Editing a minibinder against a Pseudoalteromonas tunicata protein

The target is a putative orphan protein from Pseudoalteromonas tunicata.

Target sequence: MQWVRMINIFITMPFACQAIVVIDTLKDHAQLGRFFNAKFKCLTSPNQEIRRQVTLRGHTFIEKIDFSDAHTIEYHIEGQGPVKNHQARIWATPLTTGCQLHYSIQCQALNWQPSWLVKLIIKHDISRALAKLRAYCDGR

Starting binder sequence: NEKEEILEDMIELAEDLEEYLKKKGFSDETIEDVMAQFEKIKKKAEEAGDSAESALDIREALIQFAYMVVEFVHKRRNQ

Predicted structure:
Amino acid sequence: MQWVRMINIFITMPFACQAIVVIDTLKDHAQLGRFFNAKFKCLTSPNQEIRRQVTLRGHTFIEKIDFSDAHTIEYHIEGQGPVKNHQARIWATPLTTGCQLHYSIQCQALNWQPSWLVKLIIKHDISRALAKLRAYCDGR
Amino acid sequence: NEKEEILEDMIELAEDLEEYLKKKGFSDETIEDVMAQFEKIKKKAEEAGDSAESALDIREALIQFAYMVVEFVHKRRNQ
């Protein structure tokens, strides 16, 4: 059958802020460069669809927001990008104080790239972004 | 905990890295030399504190090492 290795990444992190505050911060698409080492530009889209242009590590690609509510954001890379078959979900579950943020990514490396390298880079980028997000949200 | 997560990631990465080098046709001796350098990073990770800052520093070192390995492999195949 196919020998394509799926990359699966799951990161979880506690926040002192309430879930809605953390998720609302992540919904500010034009300001995500504050946390991610990337440039973000909101695009005009019909029918209230939300798309953002991302420039990251020399790649420019489009992310479409597939779903969002008070506690969840789902998105994927639309069209050509640095990986293929990309899907991502961010969600927050309330705790007694604060929340637990979860970040899930599935994708496949492009044919010429080692999957282990792509996984390492993505996990680093997300871990760094979440640490910055927590410092911002929790005032630290 | 970020330190435990990194150490678990490094176990998987070590296996992936050896497999990658074997598939590229490198000798056992060359693979051992590359993995000896990887072990130095693993030792630093084991000795590091359990802070988020320490964890990010280790991940950056792993990425730089990974780039050097891929570049080394690319050079050998282009000679």
């Amino acid at each position: 059958m196919q020998w394509v290795r799926m990359i699966n990444i799951f990161i979880t992190m506690p926040f002192a802020c309430q879930a809605i505050v953390v998720i609302d911060t992540l919904k500010d698409h034009a300001q995500l460069g504050r946390f991610f080492n990337a440039k973000f530009k909101c695009l005009t889209s019909p029918n209230q669809e939300i798309r953002r242009q991302v420039t990251l590590r020399g790649h420019t690609f489009i992310e479409k927001i597939d779903f969002s509510d008070a506690h969840t954001i789902e998105y994927h890379i639309e069209g050509q990008g640095p990986v293929k078959n990309h899907q991502a979900r961010i969600w927050a579950t309330p705790l007694t104080t604060g929340c637990q943020l979860h970040y899930s990514i599935q994708c496949q490396a492009l044919n010429w790239q080692p999957s282990w390298l792509v996984k390492l880079i993505i996990k680093h980028d997300i871990s760094r972004a979440l640490a910055k997000l927590r410092a911002y949200c929790d005032g630290r | 905990n970020e330190k435990e997560e990194i150490l678990e990631d490094m176990i998987e990465l070590a296996e992936d890295l050896e497999e990658y080098l074997k598939k590229k046709g490198f000798s056992d001796e060359t693979i051992e030399d590359v993995m000896a350098q990887f072990e130095k990073i693993k030792k630093k990770a084991e000795e590091a504190g359990d802070s988020a800052e320490s964890a990010l520093d280790i991940r950056e070192a792993l990425i730089q090492f990974a780039y050097m390995v891929v570049e080394f492999v690319h050079k050998r195949r282009n000679q």

All structures here are computer models, and every binding effect is predicted from them rather than measured.

1. What does Y67->F, in the binder's third helix, do to the starting sequence? Prediction: affinity is essentially unchanged. Y67 rests against target I121, and F67 keeps that contact while adding target L117. The hydroxyl therefore seems dispensable here. The starting sequence remains the parent sequence.

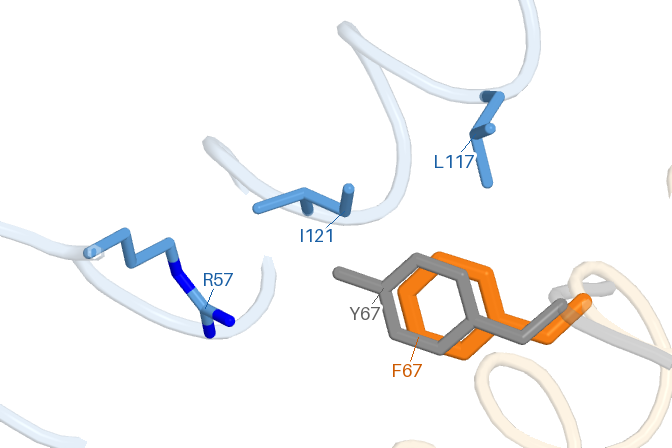
Y67->F near target R57, L117 and I121, with the old side chain gray, the new one orange and target residues blue. Throughout, dashed lines are the polar contacts of just the one model drawn; the description keeps to bonds found in a majority of the models.

2. How do E5->D, D16->E and L62->F fare together? Prediction: the design scores level with the parent sequence, which is kept. Binder position 5 lets go of target K123, position 16 keeps target W116 but loses its salt bridge to target R5, and position 62 leaves target L120. The pose shifts, and new salt bridges, from binder D57 to target R128 and binder E60 to target R57, may offset the losses.

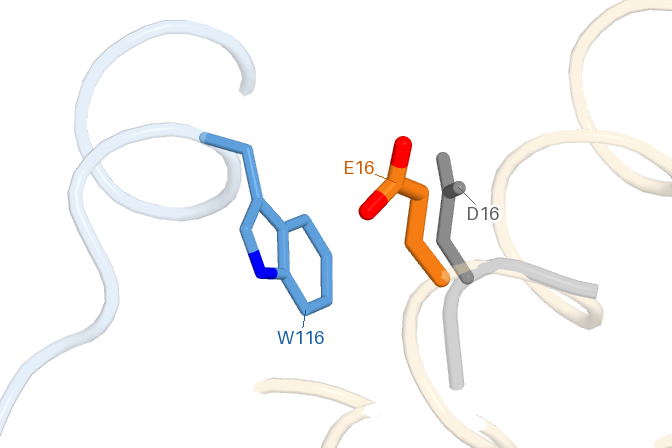
D16->E beside target W116, with the old binder laid onto the new pose.

3. What happens with L13->F in the first helix? Prediction: binding is weaker, and the edit is dropped. L13 lies against target W116, while F13 touches both W116 and L120. The added contact does not explain the loss, though a rigid ring may fit this space less comfortably than leucine.

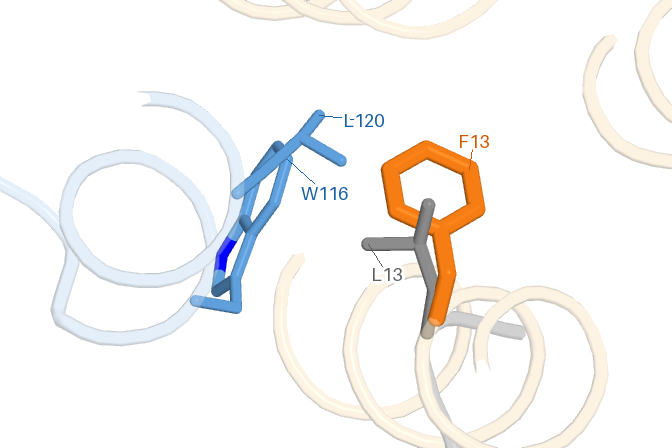
L13->F with target W116 and L120.

4. What comes of combining Y20->W, A52->L and E60->D? Prediction: affinity rises, and this design becomes the parent sequence. W20 covers target P114 and W116 as tyrosine did, but with a broader ring. A52 only grazed target R134, whereas L52 settles against target M13 and A131. E60 hardly reached target H124, but the shorter D60 hydrogen-bonds to it and forms a salt bridge with target R128. Binder Y67 also gains a hydrogen bond to target R57. Any of the edits could contribute.

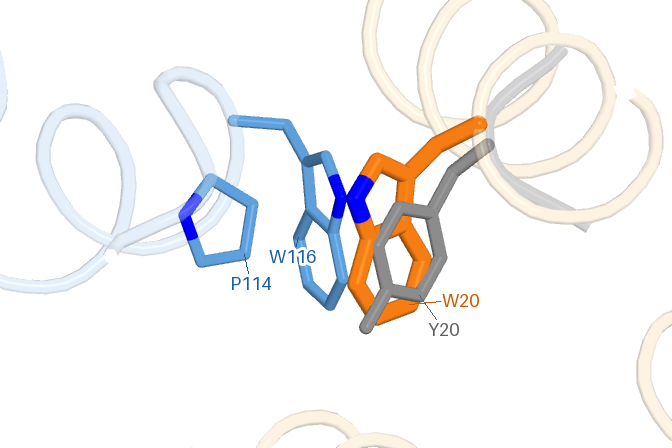
Y20->W with target P114 and W116.

5. How does L56->S, in the third helix, compare? Prediction: a large loss, so leucine stays. L56 nestles against target S127 and R128, while the small, polar S56 only brushes target H124 and R128. Binder L52 also loses target M13. Leucine probably supplies nonpolar bulk that steadies this end of the interface, since even arginine has a hydrocarbon stretch to lean on.

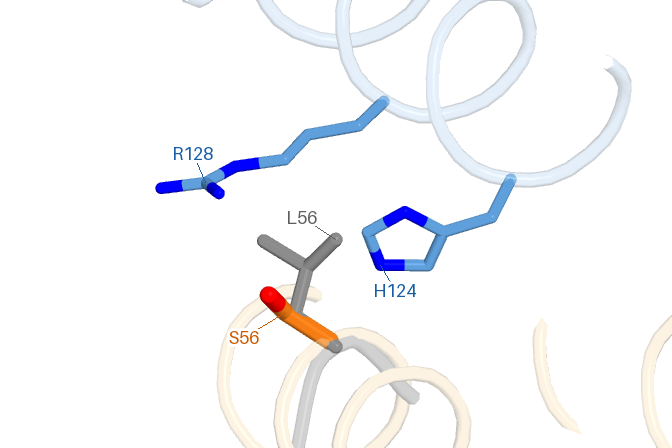
L56->S near target H124 and R128, with the old binder laid onto the new pose.

6. What follows from E5->Q, W20->I and D60->R? Prediction: binding is much weaker, and the parent sequence stands. The edits remove the charge that paired with target K123, take away the ring on target P114 and W116, and put a positive residue where an acid met target H124 and R128. Each is a plausible cost, but the design cannot be placed reliably on the target, so its new contacts are unknown.

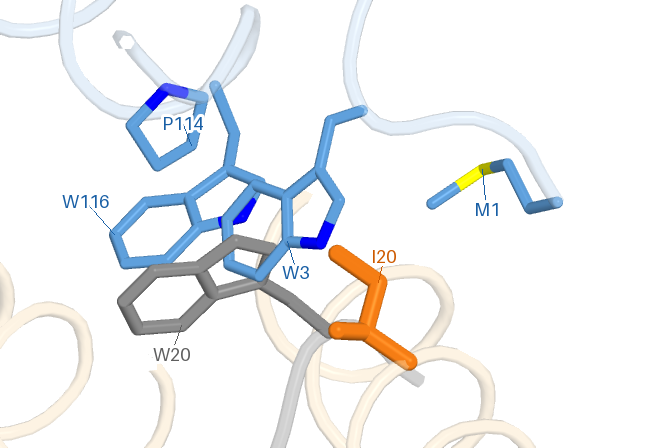
W20->I with target M1, W3, P114 and W116.

7. Where does D9->S, in the first helix, leave the binder? Prediction: it scores far below the parent sequence and is discarded. D9 both lies against target K123 and pairs with its charge, whereas neutral S9 scarcely reaches it. Salt bridges from binder E5 to target K123 and binder E19 to target R5 vanish too. The aspartate appears to help hold this helix against a positively charged surface.

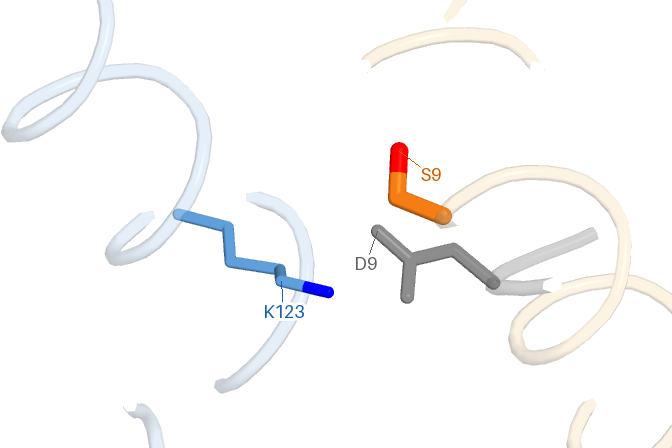
D9->S beside target K123.

8. What is the effect of A66->G in the third helix? Prediction: a gain, and the edit joins the parent sequence. A66 pressed on target W116, while G66 makes only glancing contact with W116 and L117. Nearby, binder Y67 gains target L117 and binder V70 gains target P114, although some contacts elsewhere lapse. Glycine usually destabilizes a helix, but removing the methyl group may let its neighbours settle closer to the target.

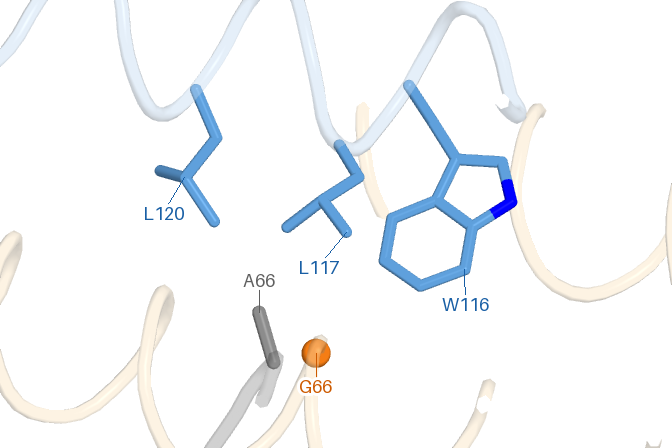
A66->G with target W116, L117 and L120.

9. How does the binder respond to E5->W, L17->W and R59->W? Prediction: affinity falls sharply, and none of the edits is kept. Previously, E5 formed a salt bridge with target K123, L17 touched target W116, and R59 lay along target K123 and H124, despite sharing the lysine's charge. With the tryptophans, no dependable bound arrangement emerges. Crowding is a reasonable guess, but no single edit can be blamed.

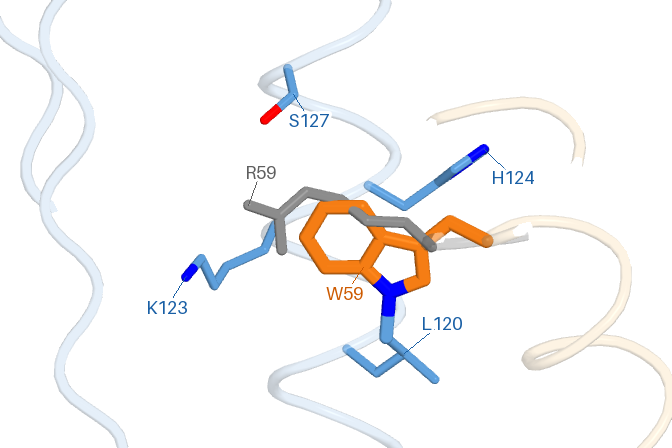
R59->W with target L120, K123, H124 and S127.

10. What about I63->L in the third helix? Prediction: the design outperforms the parent sequence in silico and replaces it. Both side chains touch target L120, I121 and H124, so the local contacts do not explain the gain. Elsewhere some contacts go, while binder L13 regains target L120, L52 regains target M13, and R59 hydrogen-bonds to target S127. Leucine lacks isoleucine's branch next to the backbone and may sit more easily in the helix.

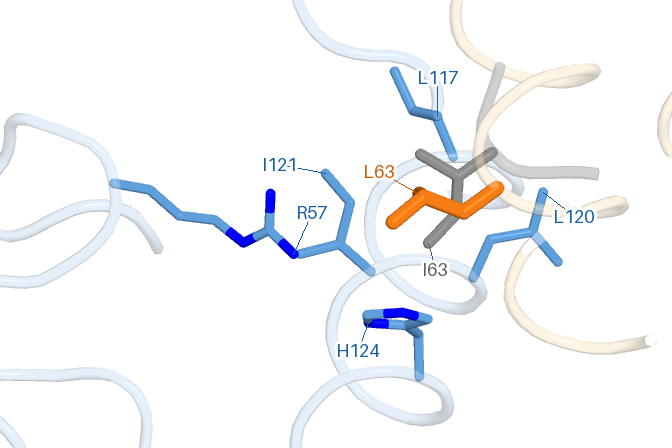
I63->L with target R57, L117, L120, I121 and H124.

11. What does L13->I do in the first helix? Prediction: affinity holds steady, and leucine is retained. I13 keeps leucine's contacts with target W116 and L120 and adds target K119. Set beside the phenylalanine in design 3, this suggests that the site prefers a medium aliphatic side chain, with some freedom in its branching.

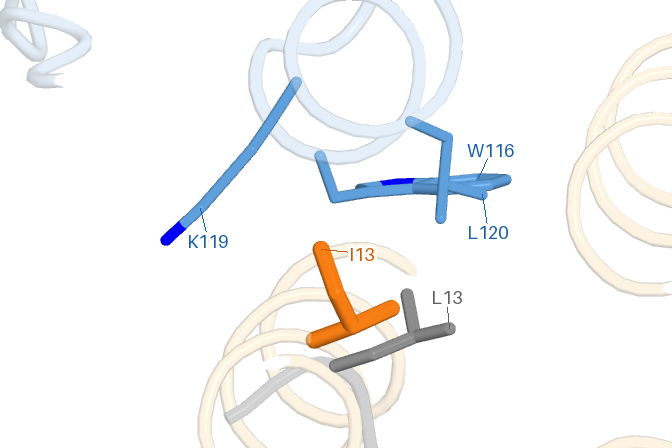
L13->I with target W116, K119 and L120.

12. How does Y67->L fare? Prediction: neither a gain nor a loss, so the parent sequence stays. Y67 hydrogen-bonds to target R57 and rests on target L117 and I121, while L67 keeps only L117. The ring and its hydrogen bond apparently add little overall, in keeping with design 1.

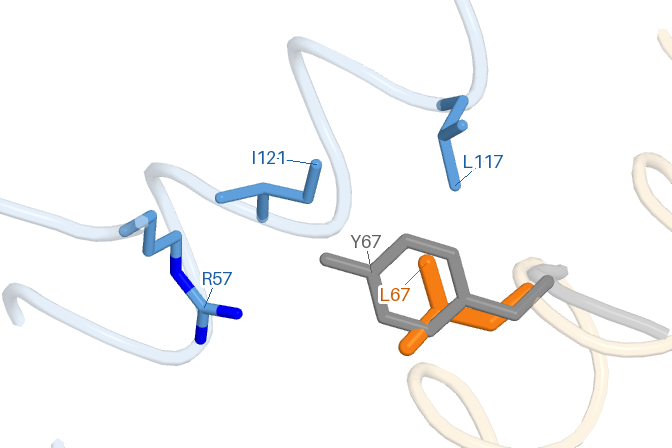
Y67->L with target R57, L117 and I121.

13. What happens when L52->A restores the original residue? Prediction: binding is about as strong as before, and L52 remains. Alanine gives up leucine's contacts with target M13 and A131 and just skims target R134, which recovers a salt bridge with binder E2. That exchange may balance out. It also hints that position 52 was not the main source of the predicted gain in design 4, though the background has since changed.

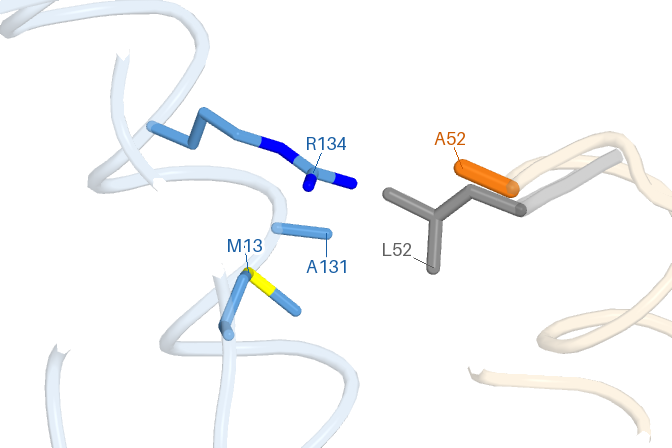
L52->A with target M13, A131 and R134.

14. And what of L52->N? Prediction: the design ties with the parent sequence and is not carried forward. Where leucine sat firmly on target M13 and A131, asparagine only lightly touches these and target R134. Binder E2 again pairs with R134. With small, polar and hydrophobic residues all tolerated, position 52 behaves like a forgiving edge of the interface.

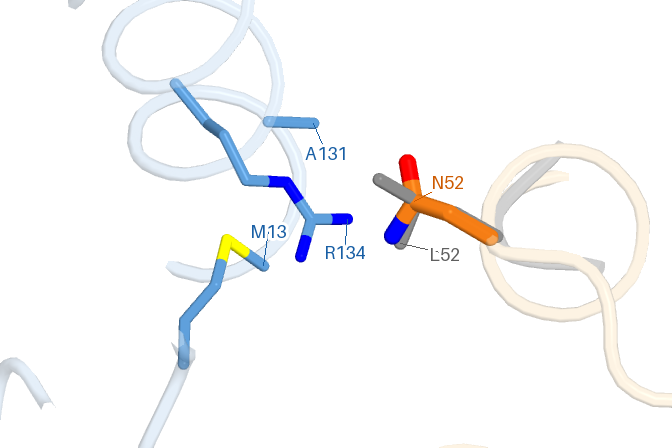
L52->N with target M13, A131 and R134.

15. What comes of L63->A? Prediction: affinity stays about the same, as does the parent sequence. A63 keeps target H124 but no longer reaches target L120 or I121. Binder L62 takes up L120, and salt bridges form from binder E5 to target K123 and binder D57 to target R128, perhaps compensating. Alanine and leucine both suit helices, so backbone fit may matter more here than bulk.

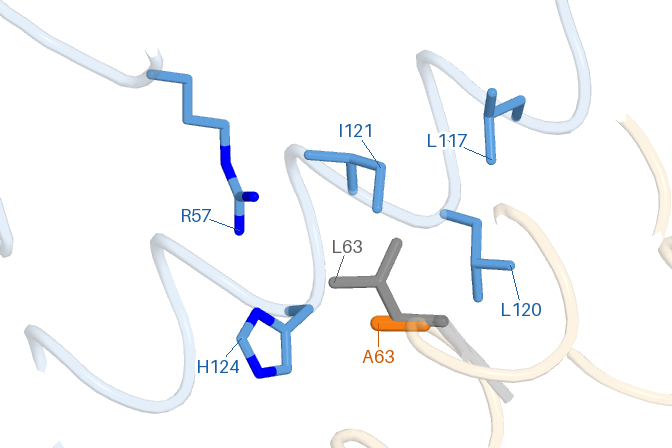
L63->A with target R57, L117, L120, I121 and H124.

16. How does Y67->I compare? Prediction: it scores on a par with the parent sequence, which is kept. I67 loses tyrosine's hydrogen bond to target R57 and its contact with target I121, and it only grazes target L117. Binder E5 regains its salt bridge with target K123. Position 67 seems to accept a range of hydrophobic shapes.

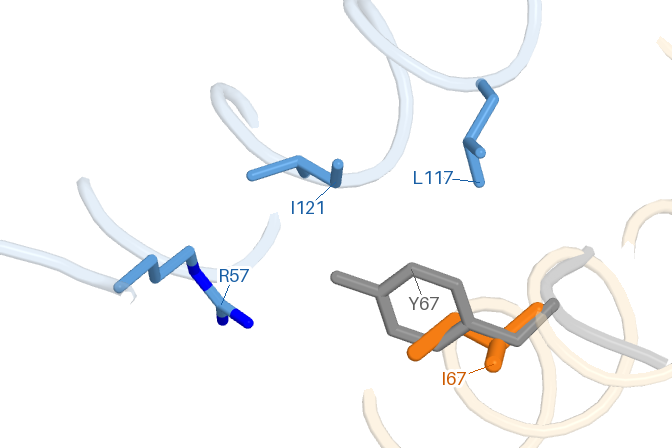
Y67->I with target R57, L117 and I121.

The best sequence is design 10, which carries Y20->W, A52->L, E60->D, I63->L and A66->G. Its predicted binding is much stronger than that of the starting sequence, and its interface is modelled with confidence.

Final binder sequence: NEKEEILEDMIELAEDLEEWLKKKGFSDETIEDVMAQFEKIKKKAEEAGDSLESALDIRDALLQFGYMVVEFVHKRRNQ

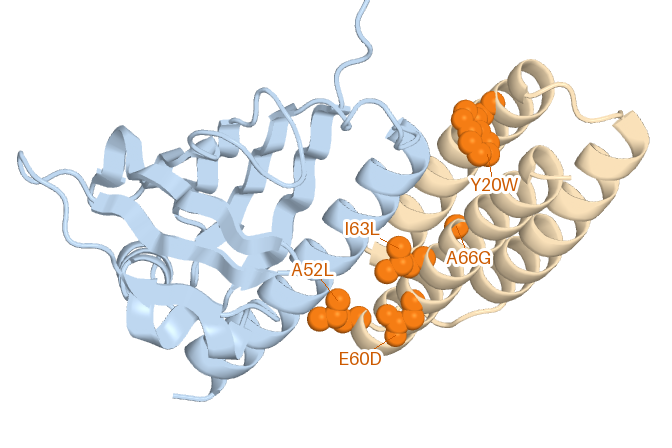
The final complex, with the target pale blue, the binder pale orange and the side chains that differ from the start shown as orange spheres.

The predictions favor a binder that lays its first and third helices along the target helix bearing W116, L120, K123, H124 and R128. Single edits point most clearly to an acid at binder position 9, facing target K123, and a hydrophobic residue such as leucine at 56, against target S127 and R128. Around target W116, the favored residues are leucine or isoleucine at binder position 13 and glycine at 66, with L17, V69 and V70 completing the nonpolar cover. At binder position 63, leucine is preferred to isoleucine, and alanine does about as well as leucine.

Binder W20, on target P114 and W116, and binder D60, meeting target H124 and R128, are worth keeping, although neither was tested alone. Binder E12 and D16 supply further negative charge opposite target K119 and R5, while positions 52 and 67 leave room for variation. The predictions argue against serine at binder position 9 or 56, phenylalanine at 13, tryptophans at 5, 17 and 59 together, and the combination of E5->Q, W20->I and D60->R.